# Minibinder design against bacterial dihydrofolate reductase

Target, bacterial dihydrofolate reductase: MSILTIVVATDQQGGIGIDNTLPWKLPEDLAHFKRLTTGHPILMGRKTFDSIGRPLPNRRNIVITRNAAWRHDGVEAVGSLEEAIALLDGAQGYVIGGAEIYRQSLALAQRLVVTEIGQTFACDAFFPAIDHAVWQETAREAHVSETSGLPYAFVTLERKA

Starting binder: MVSKEEALEKLLELMKEFGISSEDRDTFEEKYFGASNTNEVFSIYVEIHGSKNPIGAYFYFSELFDYFEEAFNQ

Backbone model:
């Protein structure tokens, strides 16, 4: 049985970006993301893939697009999130964005790994509000960035039975 | 062993593939030699690249992170 995990970094208001940029500089989260996803399938929307520009190495790159003709070397393209989950074939899958894919996957995921950044930034894209009647926090690792002094935490939430 | 120059070369190639101008790459290279750690390299990289492809800048740096950690934490 596949486990679907959402991976996201948010500010104090649930913000995830502005003008297709990240409002913060947090290389510690970058290292965390790589450690978490390397060796596992990553699931993303086509616009997120276009923003990355090429497949991330050492991971199955699964791109969700309704364009049946869309192709890219090193990528497995599917037409829906449900098809992407079926393609996992029992492996753990990691949803890495964007906003529409996060919204769809929140109903299906068993786990959230959220980097909570302890400051508010100007954002135009947001992760959905997390309903704590549905999601239980099971782990928290609080940190402060060595260079910037930015507080952040790696938070794991699991869907309640 | 990865030298600071080898790590720089990898990142400059990545920036070129994303269409970052030779002028901006030269600016990054000048700032790079003043950096003391990976976090400073990342800050410079995102400043130059982030306004043009911020999501890509974030994810692509993750693939070179170990190169810079090795180069700066000899």
């Amino acid at each position: 049985m596949s486990i679907l995990t959402i991976v996201v970094a948010t500010d104090q208001q649930g913000g995830i970006g502005i003008d297709n940029t990240l409002p913060w500089k947090l290389p510690e989260d970058l290292a965390h993301f790589k450690r978490l996803t390397t060796g596992h399938p990553i699931l993303m929307g086509r616009k997120t893939f276009d923003s990355i520009g090429r497949p991330l190495p050492n991971r199955r790159n699964i791109v969700i697009t309704r364009n049946a003709a869309w192709r890219h070397d090193g990528v497995e393209a599917v037409g829906s999130l449900e098809e992407a989950i079926a393609l996992l074939d029992g492996a753990q899958g990691y949803v890495i964005g964007g906003a529409e894919i996060y919204r769809q996957s929140l109903a299906l995921a068993q786990r959230l790994v959220v980097t909570e950044i302890g400051q508010t930034f100007a954002c135009d894209a947001f992760f959905p509000a997390i309903d704590h009647a549905v999601w239980q926090e099971t782990a928290r690792e609080a940190h402060v960035s060595e260079t910037s002094g930015l507080p952040y935490a790696f938070v794991t939430l699991e869907r309640k039975a | 062993m990865v030298s600071k120059e080898e790590a720089l070369e990898k990142l400059l190639e990545l920036m070129k593939e994303f269409g970052i101008s030779s002028e901006d790459r030269d600016t990054f290279e000048e700032k790079y030699f003043g950096a003391s750690n990976t976090n400073e390299v990342f800050s410079i990289y995102v400043e130059i690249h982030g306004s043009k492809n911020p999501i890509g800048a974030y994810f692509y740096f993750s693939e070179l992170f170990d190169y810079f950690e090795e180069a700066f934490n000899q």

All structures and binding effects described here come from computation, not from experiment.

## 1. Pro54Leu and Ile55Leu

In the binder's fourth helix, Pro54 rested on target Thr21, and Ile55 on target Ser51 and Ile52. Replacing both with leucine improved predicted binding, and this variant became the reference. Leu54 had no steady contact, while Leu55 added target Leu22. Leucine's reach and its suitability for helices may have helped, though neither mutation was tested alone.

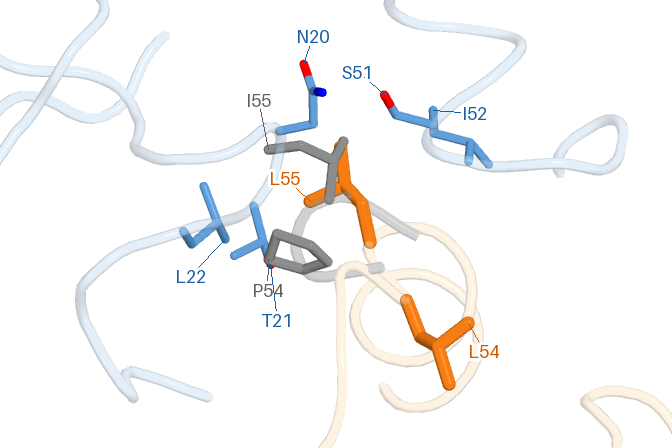
Pro54Leu and Ile55Leu near target Thr21, Leu22, Ser51 and Ile52, with old side chains gray, new ones orange and target residues blue. In every panel, a dashed line is a polar contact in that particular model; only those that persist from model to model count as bonds in the text.

## 2. Ser22Glu and Leu55Ile

Ser22, in the binder's second helix, had no steady target contact, whereas Leu55 lay against target Leu22, Ser51 and Ile52. The variant was a poorer predicted binder and was set aside. It could not be placed reliably on the target. Isoleucine, which branches closer to the backbone, may fit less well, but Glu22 could also be responsible.

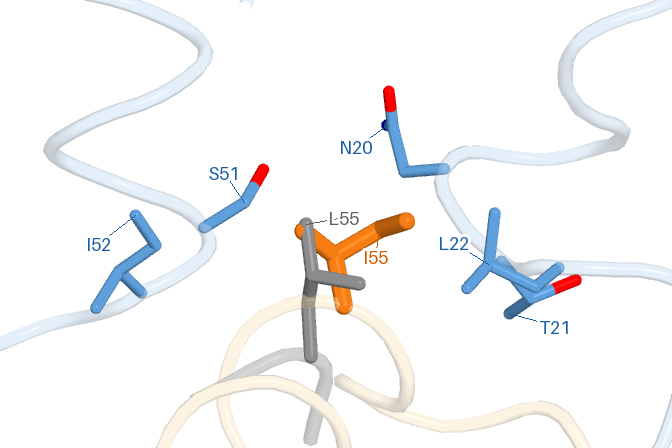
Leu55Ile beside target Leu22, Ser51 and Ile52.

## 3. Glu63Ala and Phe65Glu

On the fourth helix, Glu63 touched target Lys34 and Pro57 and formed a salt bridge with Arg59; Phe65 covered target Pro27 and Ala31. Predicted affinity fell sharply, so the reference stayed. The model found no dependable binding position. Removing a charge pair while putting a carboxylate against a nonpolar patch was probably costly.

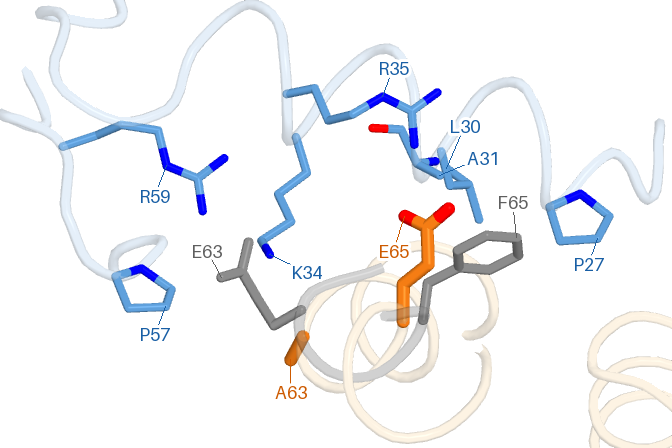
Glu63Ala and Phe65Glu, overlaid on the earlier design's pose, near target Pro27, Ala31, Lys34 and Arg59.

## 4. Phe42Tyr and Tyr58Gln

Phe42, in the binder's third helix, packed against target Lys25, Pro27 and Leu30, and Tyr58 in the fourth also met Leu30. The pair was predicted to strengthen binding and entered the reference. Tyr42 kept the same partners, while Gln58 lay against target Leu22 and hydrogen-bonded to its backbone. Binder Asn39 also gained contacts with target Pro27 and Ser145. Glutamine's amide plausibly suits the loop backbone, although the credit cannot be divided.

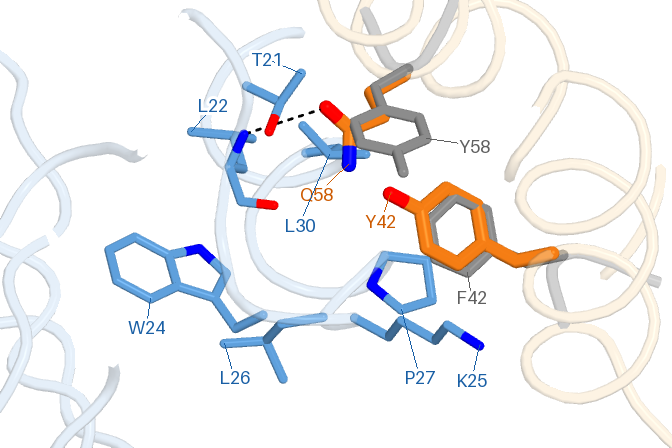
Phe42Tyr and Tyr58Gln among target Leu22, Lys25, Pro27 and Leu30.

## 5. Asn37Tyr

Asn37, in the loop before the binder's third helix, only grazed target Thr147. Predicted binding was greatly reduced, and the mutation was dropped. Tyr37 found no steady partner, and the binder lost the Asn39 hydrogen bond to target Ser145 and the Phe65 contact with target Pro27. Asparagine may shape the start of the helix, a common role for it.

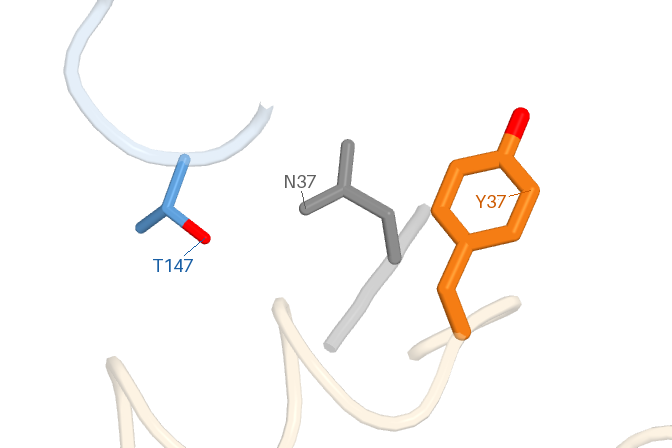
Asn37Tyr near target Thr147.

## 6. Leu54Pro and Gln58Tyr

Binder Leu54 by now touched target Thr21, and Gln58 bonded to the target's Leu22 backbone. Restoring the starting residues lowered predicted affinity, leaving the reference in place. Pro54 still met Thr21, and Tyr58 packed against target Leu22 and Leu30 and hydrogen-bonded to Asp29. These and other new contacts may not have compensated for losing glutamine's backbone bond, though proline could share the blame.

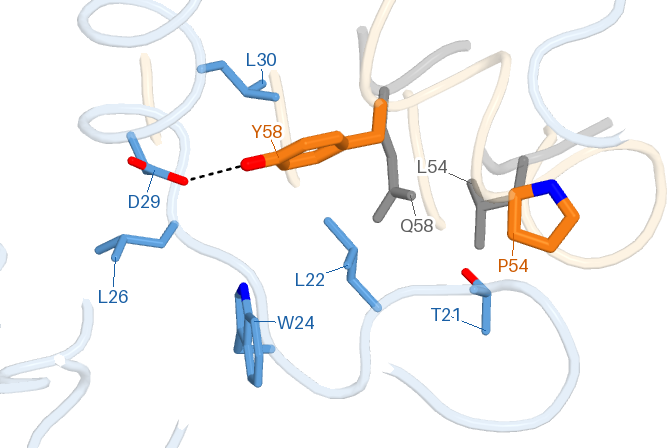
Leu54Pro and Gln58Tyr near target Thr21, Leu22, Asp29 and Leu30.

## 7. Phe18Met and Gln58Leu

Phe18, in the binder's first helix, leaned on target Arg54, while Gln58 held the target's Leu22 backbone. This combination was predicted to weaken binding and was not kept. Met18 scarcely reached Arg54, Leu58 touched Leu22 without a hydrogen bond, and binder Asn39 lost several contacts. Both the ring against arginine and the amide against backbone may matter.

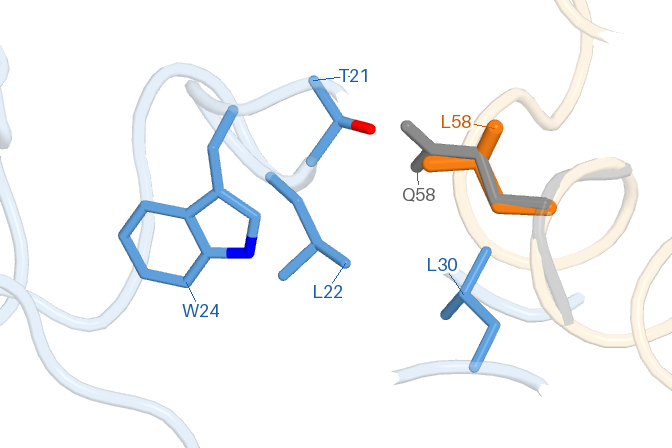
Gln58Leu beside target Thr21, Leu22, Trp24 and Leu30.

## 8. Asn37Gln and Asn39Arg

Binder Asn37 brushed target Thr147. Asn39, in the third helix, touched target Pro27 and hydrogen-bonded to Glu28, Ser145 and Thr147. Predicted binding was reduced, and both asparagines stayed. Gln37 made no steady contact, and Arg39 retained only packing against Thr147. Longer side chains seem ill suited to these short-range polar contacts.

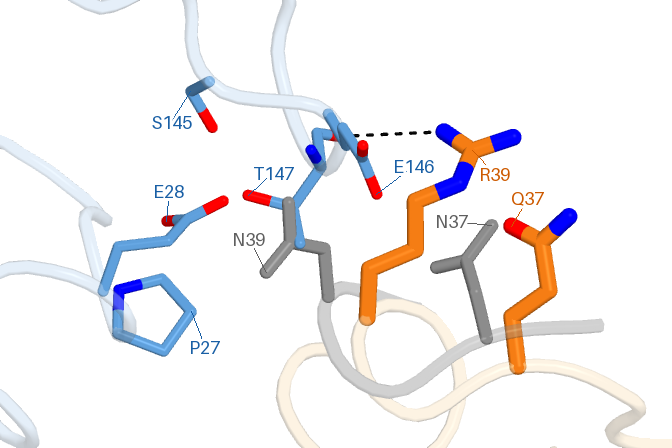
Asn37Gln and Asn39Arg near target Pro27, Glu28, Ser145 and Thr147.

## 9. Asn37Phe

Phenylalanine replaced the binder's loop asparagine, which lay just within reach of target Thr147. The result was a much poorer predicted binder and was discarded. Its position on the target was uncertain. So light a contact cannot explain the loss, which again suggests a structural role for Asn37.

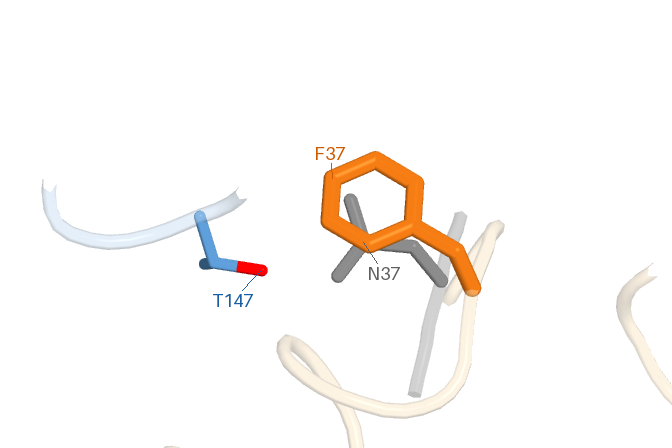
Asn37Phe near target Thr147.

## 10. Ser62Gly

Ser62, in the binder's fourth helix, sat against target Leu30. Predicted affinity rose substantially, making this variant the reference. Gly62 only skimmed target Leu30, Ala31 and Lys34. Elsewhere, binder Asn37 gained a hydrogen bond to target Thr147, Phe59 traded target Leu30 for Leu56, and Asp66 formed a salt bridge with target Arg35. Glycine usually destabilizes helices, but here removing the side chain probably let the two helices settle together better.

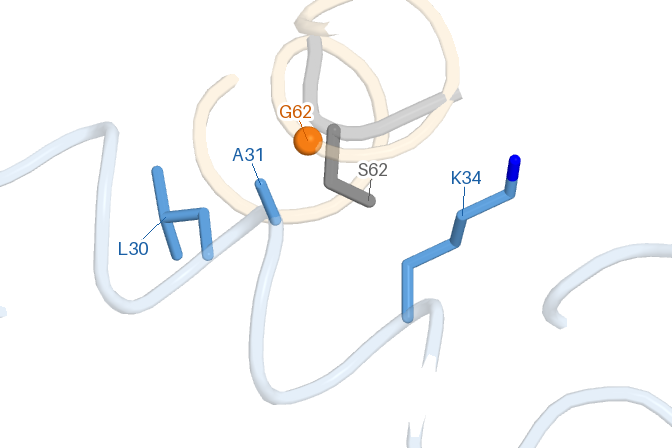
Ser62Gly facing target Leu30, Ala31 and Lys34.

## 11. Asn39Asp and Phe59Tyr

Binder Asn39 touched target Pro27 and Thr147 and hydrogen-bonded to Glu28; Phe59, in the fourth helix, met target Phe33, Ile52 and Leu56. Predicted binding was essentially unchanged, and the reference was retained. Asp39 bonded to target Ser145 but sat near the like charge of Glu28. Tyr59 kept Phe33 and Ile52 and lost Leu56. Preserving each side chain's general shape may have limited the effect.

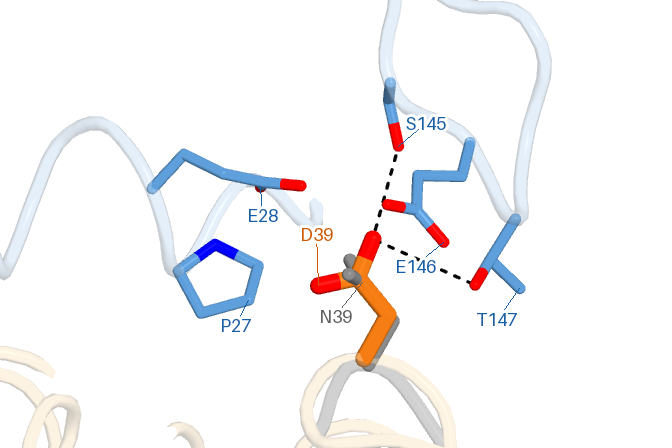
Asn39Asp near target Pro27, Glu28, Ser145 and Thr147.

## 12. Asn39Asp

Here only binder Asn39 changed, the residue touching target Pro27, Glu28 and Thr147. Predicted affinity stayed about level, so the mutation was not adopted. The new hydrogen bond to target Ser145 may have offset repulsion from Glu28. Comparison with variant 11 suggests that Phe59Tyr was also roughly neutral.

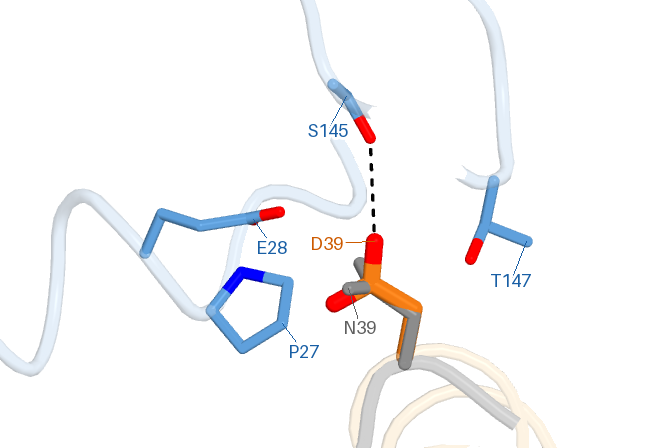
Asn39Asp among target Pro27, Glu28, Ser145 and Thr147.

## 13. Phe18Glu and Asn39Arg

Binder Phe18 lay against target Arg54, and Asn39 bonded to target Glu28, so each mutation put an opposite charge near a target residue. The variant was a poorer predicted binder and was not carried forward. Arg39 did form a salt bridge with Glu28, but Glu18 found no steady partner. Hydrogen bonds from binder Glu17 to target Arg54 and from Asn37 to target Thr147 disappeared. One exposed charge pair apparently could not cover these losses.

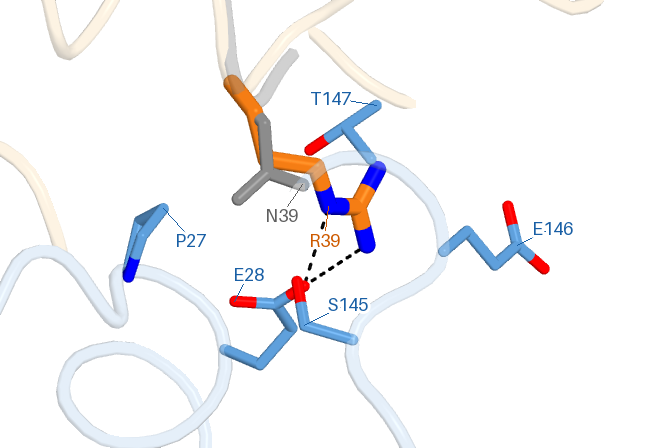
Asn39Arg near target Pro27, Glu28 and Thr147.

## 14. Leu55Arg

Binder Leu55 nestled among target Asn20, Thr21, Leu22, Ser51 and Ile52. Arginine was predicted to weaken binding, and leucine remained. Arg55 touched the same residues, so lost contacts do not explain the outcome. Partly burying a charge without a salt bridge is a likely cost.

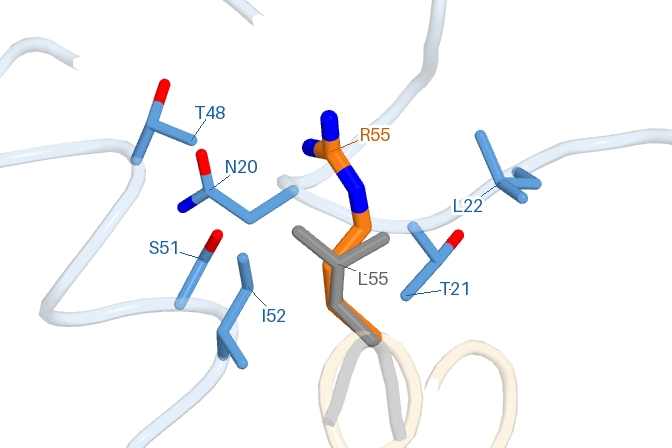
Leu55Arg among target Asn20, Thr21, Leu22, Ser51 and Ile52.

## 15. Thr38Ile and Asn39Asp

In the binder's third helix, Thr38 had no steady target contact, while Asn39 met target Pro27, Glu28 and Thr147. Predicted affinity fell, and the reference stood. Ile38 stayed clear of the target; Asp39 bonded to target Ser145 and Thr147 but lost Pro27. Since Asn39Asp alone was neutral, Thr38Ile is the likelier cause, perhaps through an effect on the helix itself.

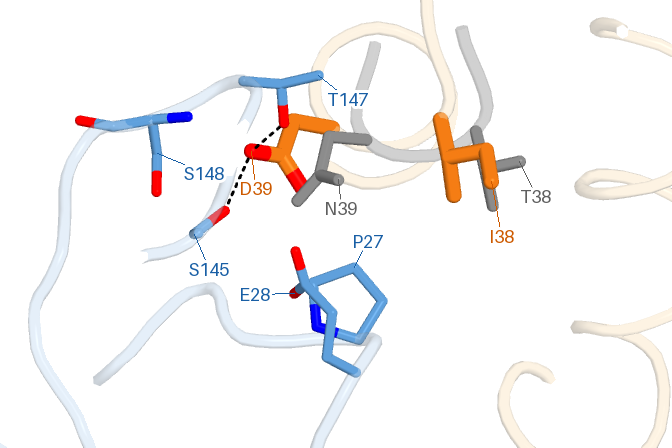
Thr38Ile and Asn39Asp near target Glu28, Ser145 and Thr147.

## 16. Tyr60Gln and Phe65Tyr

On the fourth helix, Tyr60 packed against target Arg54, Leu56 and Pro57 and hydrogen-bonded to the Pro55 backbone. Phe65 covered target Pro27, Glu28 and Ala31. Predicted binding was reduced, so neither mutation was kept. Tyr65 preserved its partners, but Gln60 reached only Arg54, and binder Glu17 and Asn37 lost their hydrogen bonds to the target. Losing the ring at position 60 is the more plausible cause, though it was not isolated.

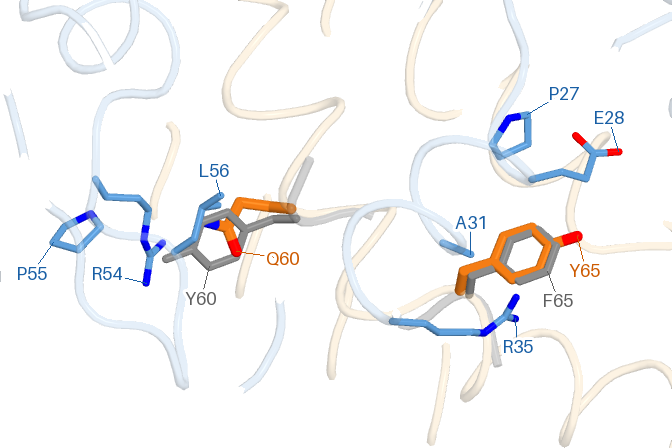
Tyr60Gln and Phe65Tyr near target Pro27, Ala31, Arg54, Pro55 and Leu56.

## 17. Thr27Ile and Asn39Asp

Thr27, in the binder's second helix, had no steady target contact, and Asn39 touched target Pro27, Glu28 and Thr147. Predicted binding hardly moved, and the reference was kept. Ile27 also stayed off the target, while Asp39 again bonded to target Ser145 close to Glu28. Binder position 27 appears to tolerate isoleucine.

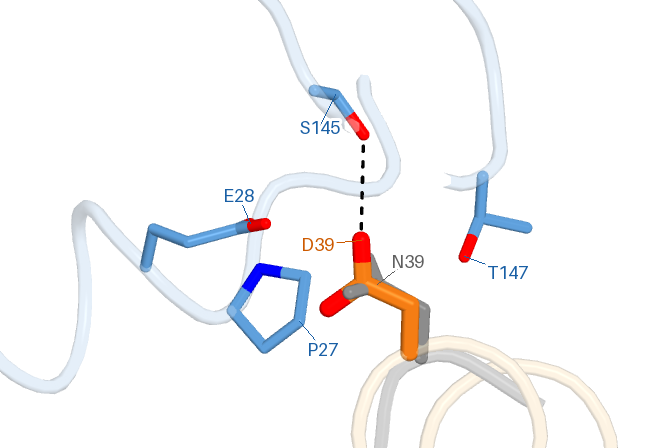
Asn39Asp beside target Glu28, Ser145 and Thr147.

## 18. Phe18Leu and Gln58Val

Binder Phe18 rested on target Arg54, and Gln58 bonded to the target's Leu22 backbone. This pair gave a poorer predicted binder and was left out. Leu18 still touched Arg54, whereas Val58 met target Leu30 instead of Leu22. As in variants 6 and 7, the missing backbone bond may have contributed, but a second mutation was present each time.

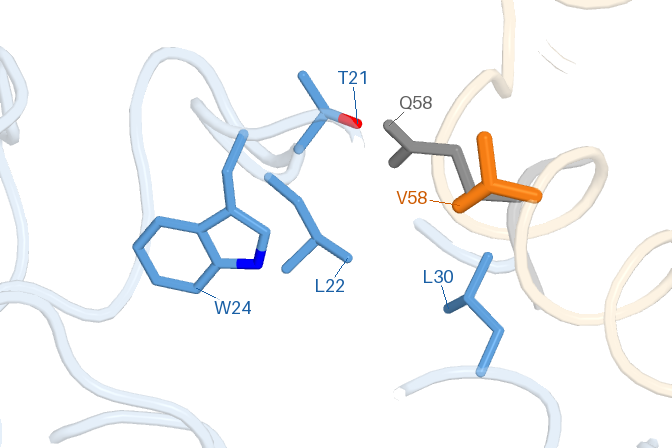
Gln58Val near target Leu22 and Leu30.

## 19. Asn37Glu and Phe61Leu

Binder Asn37 hydrogen-bonded to target Thr147, and Phe61, in the fourth helix, touched target Pro27. Predicted affinity dropped steeply, and the variant was rejected. No reliable bound arrangement emerged. The earlier sensitivity of position 37 makes Asn37Glu a suspect, although losing the Phe61 ring could also have mattered.

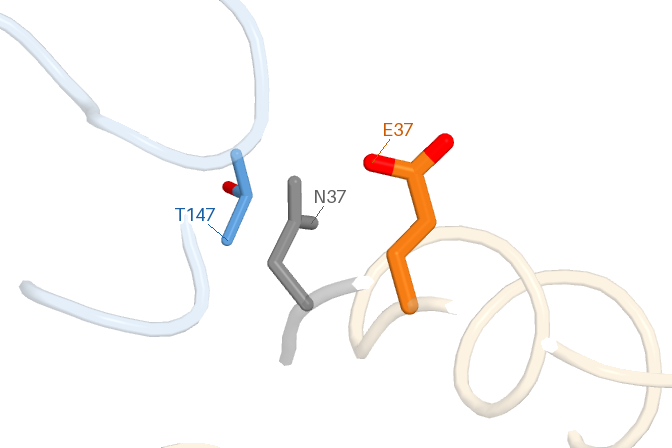
Asn37Glu near target Thr147.

## What the target favors

Variant 10 was the best overall, carrying Phe42Tyr, Pro54Leu, Ile55Leu, Tyr58Gln and Ser62Gly. It was a far better predicted binder than the starting design, with a confidently modelled interface.

Final binder: MVSKEEALEKLLELMKEFGISSEDRDTFEEKYFGASNTNEVYSIYVEIHGSKNLLGAQFYFGELFDYFEEAFNQ

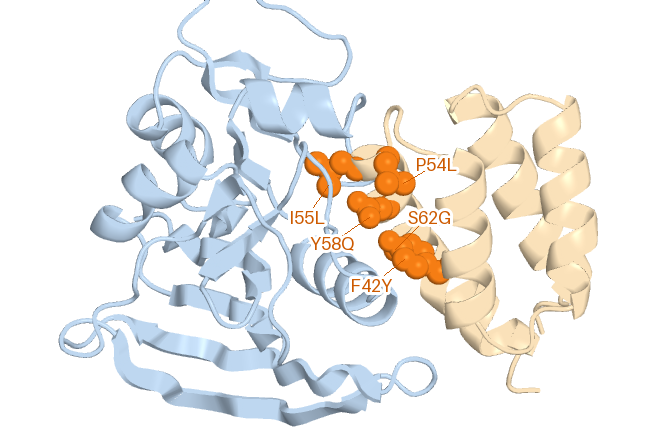
The final complex, with the target pale blue, the binder pale orange and side chains that differ from the start as orange spheres.

The predictions favor a fourth helix that fits closely against the target. The clearest gain came from glycine at binder position 62, opposite target Leu30 and Ala31. Leucine was preferred at 55, beside target Leu22 and Ile52, and glutamine at 58 appeared to suit the target's Leu22 backbone.

Aromatic residues supplied much of the modelled packing: Tyr42, Phe61 and Phe65 around target Pro27, Phe59 against target Phe33 and Ile52, and Phe18 and Tyr60 at target Arg54. Binder Glu63 and Asp66 paired with target Arg59 and Arg35. Most of these positions were changed only in pairs, and Asp66 not at all, so their individual contributions remain uncertain.

Near target Thr147, the predictions favor asparagine at binder position 37, threonine at 38 and a short asparagine or aspartate at 39. They argue most clearly against aromatic residues at 37 and arginine at 55, and more tentatively against arginine at 39, a charge at 65 or the loss of the rings at 18 and 60.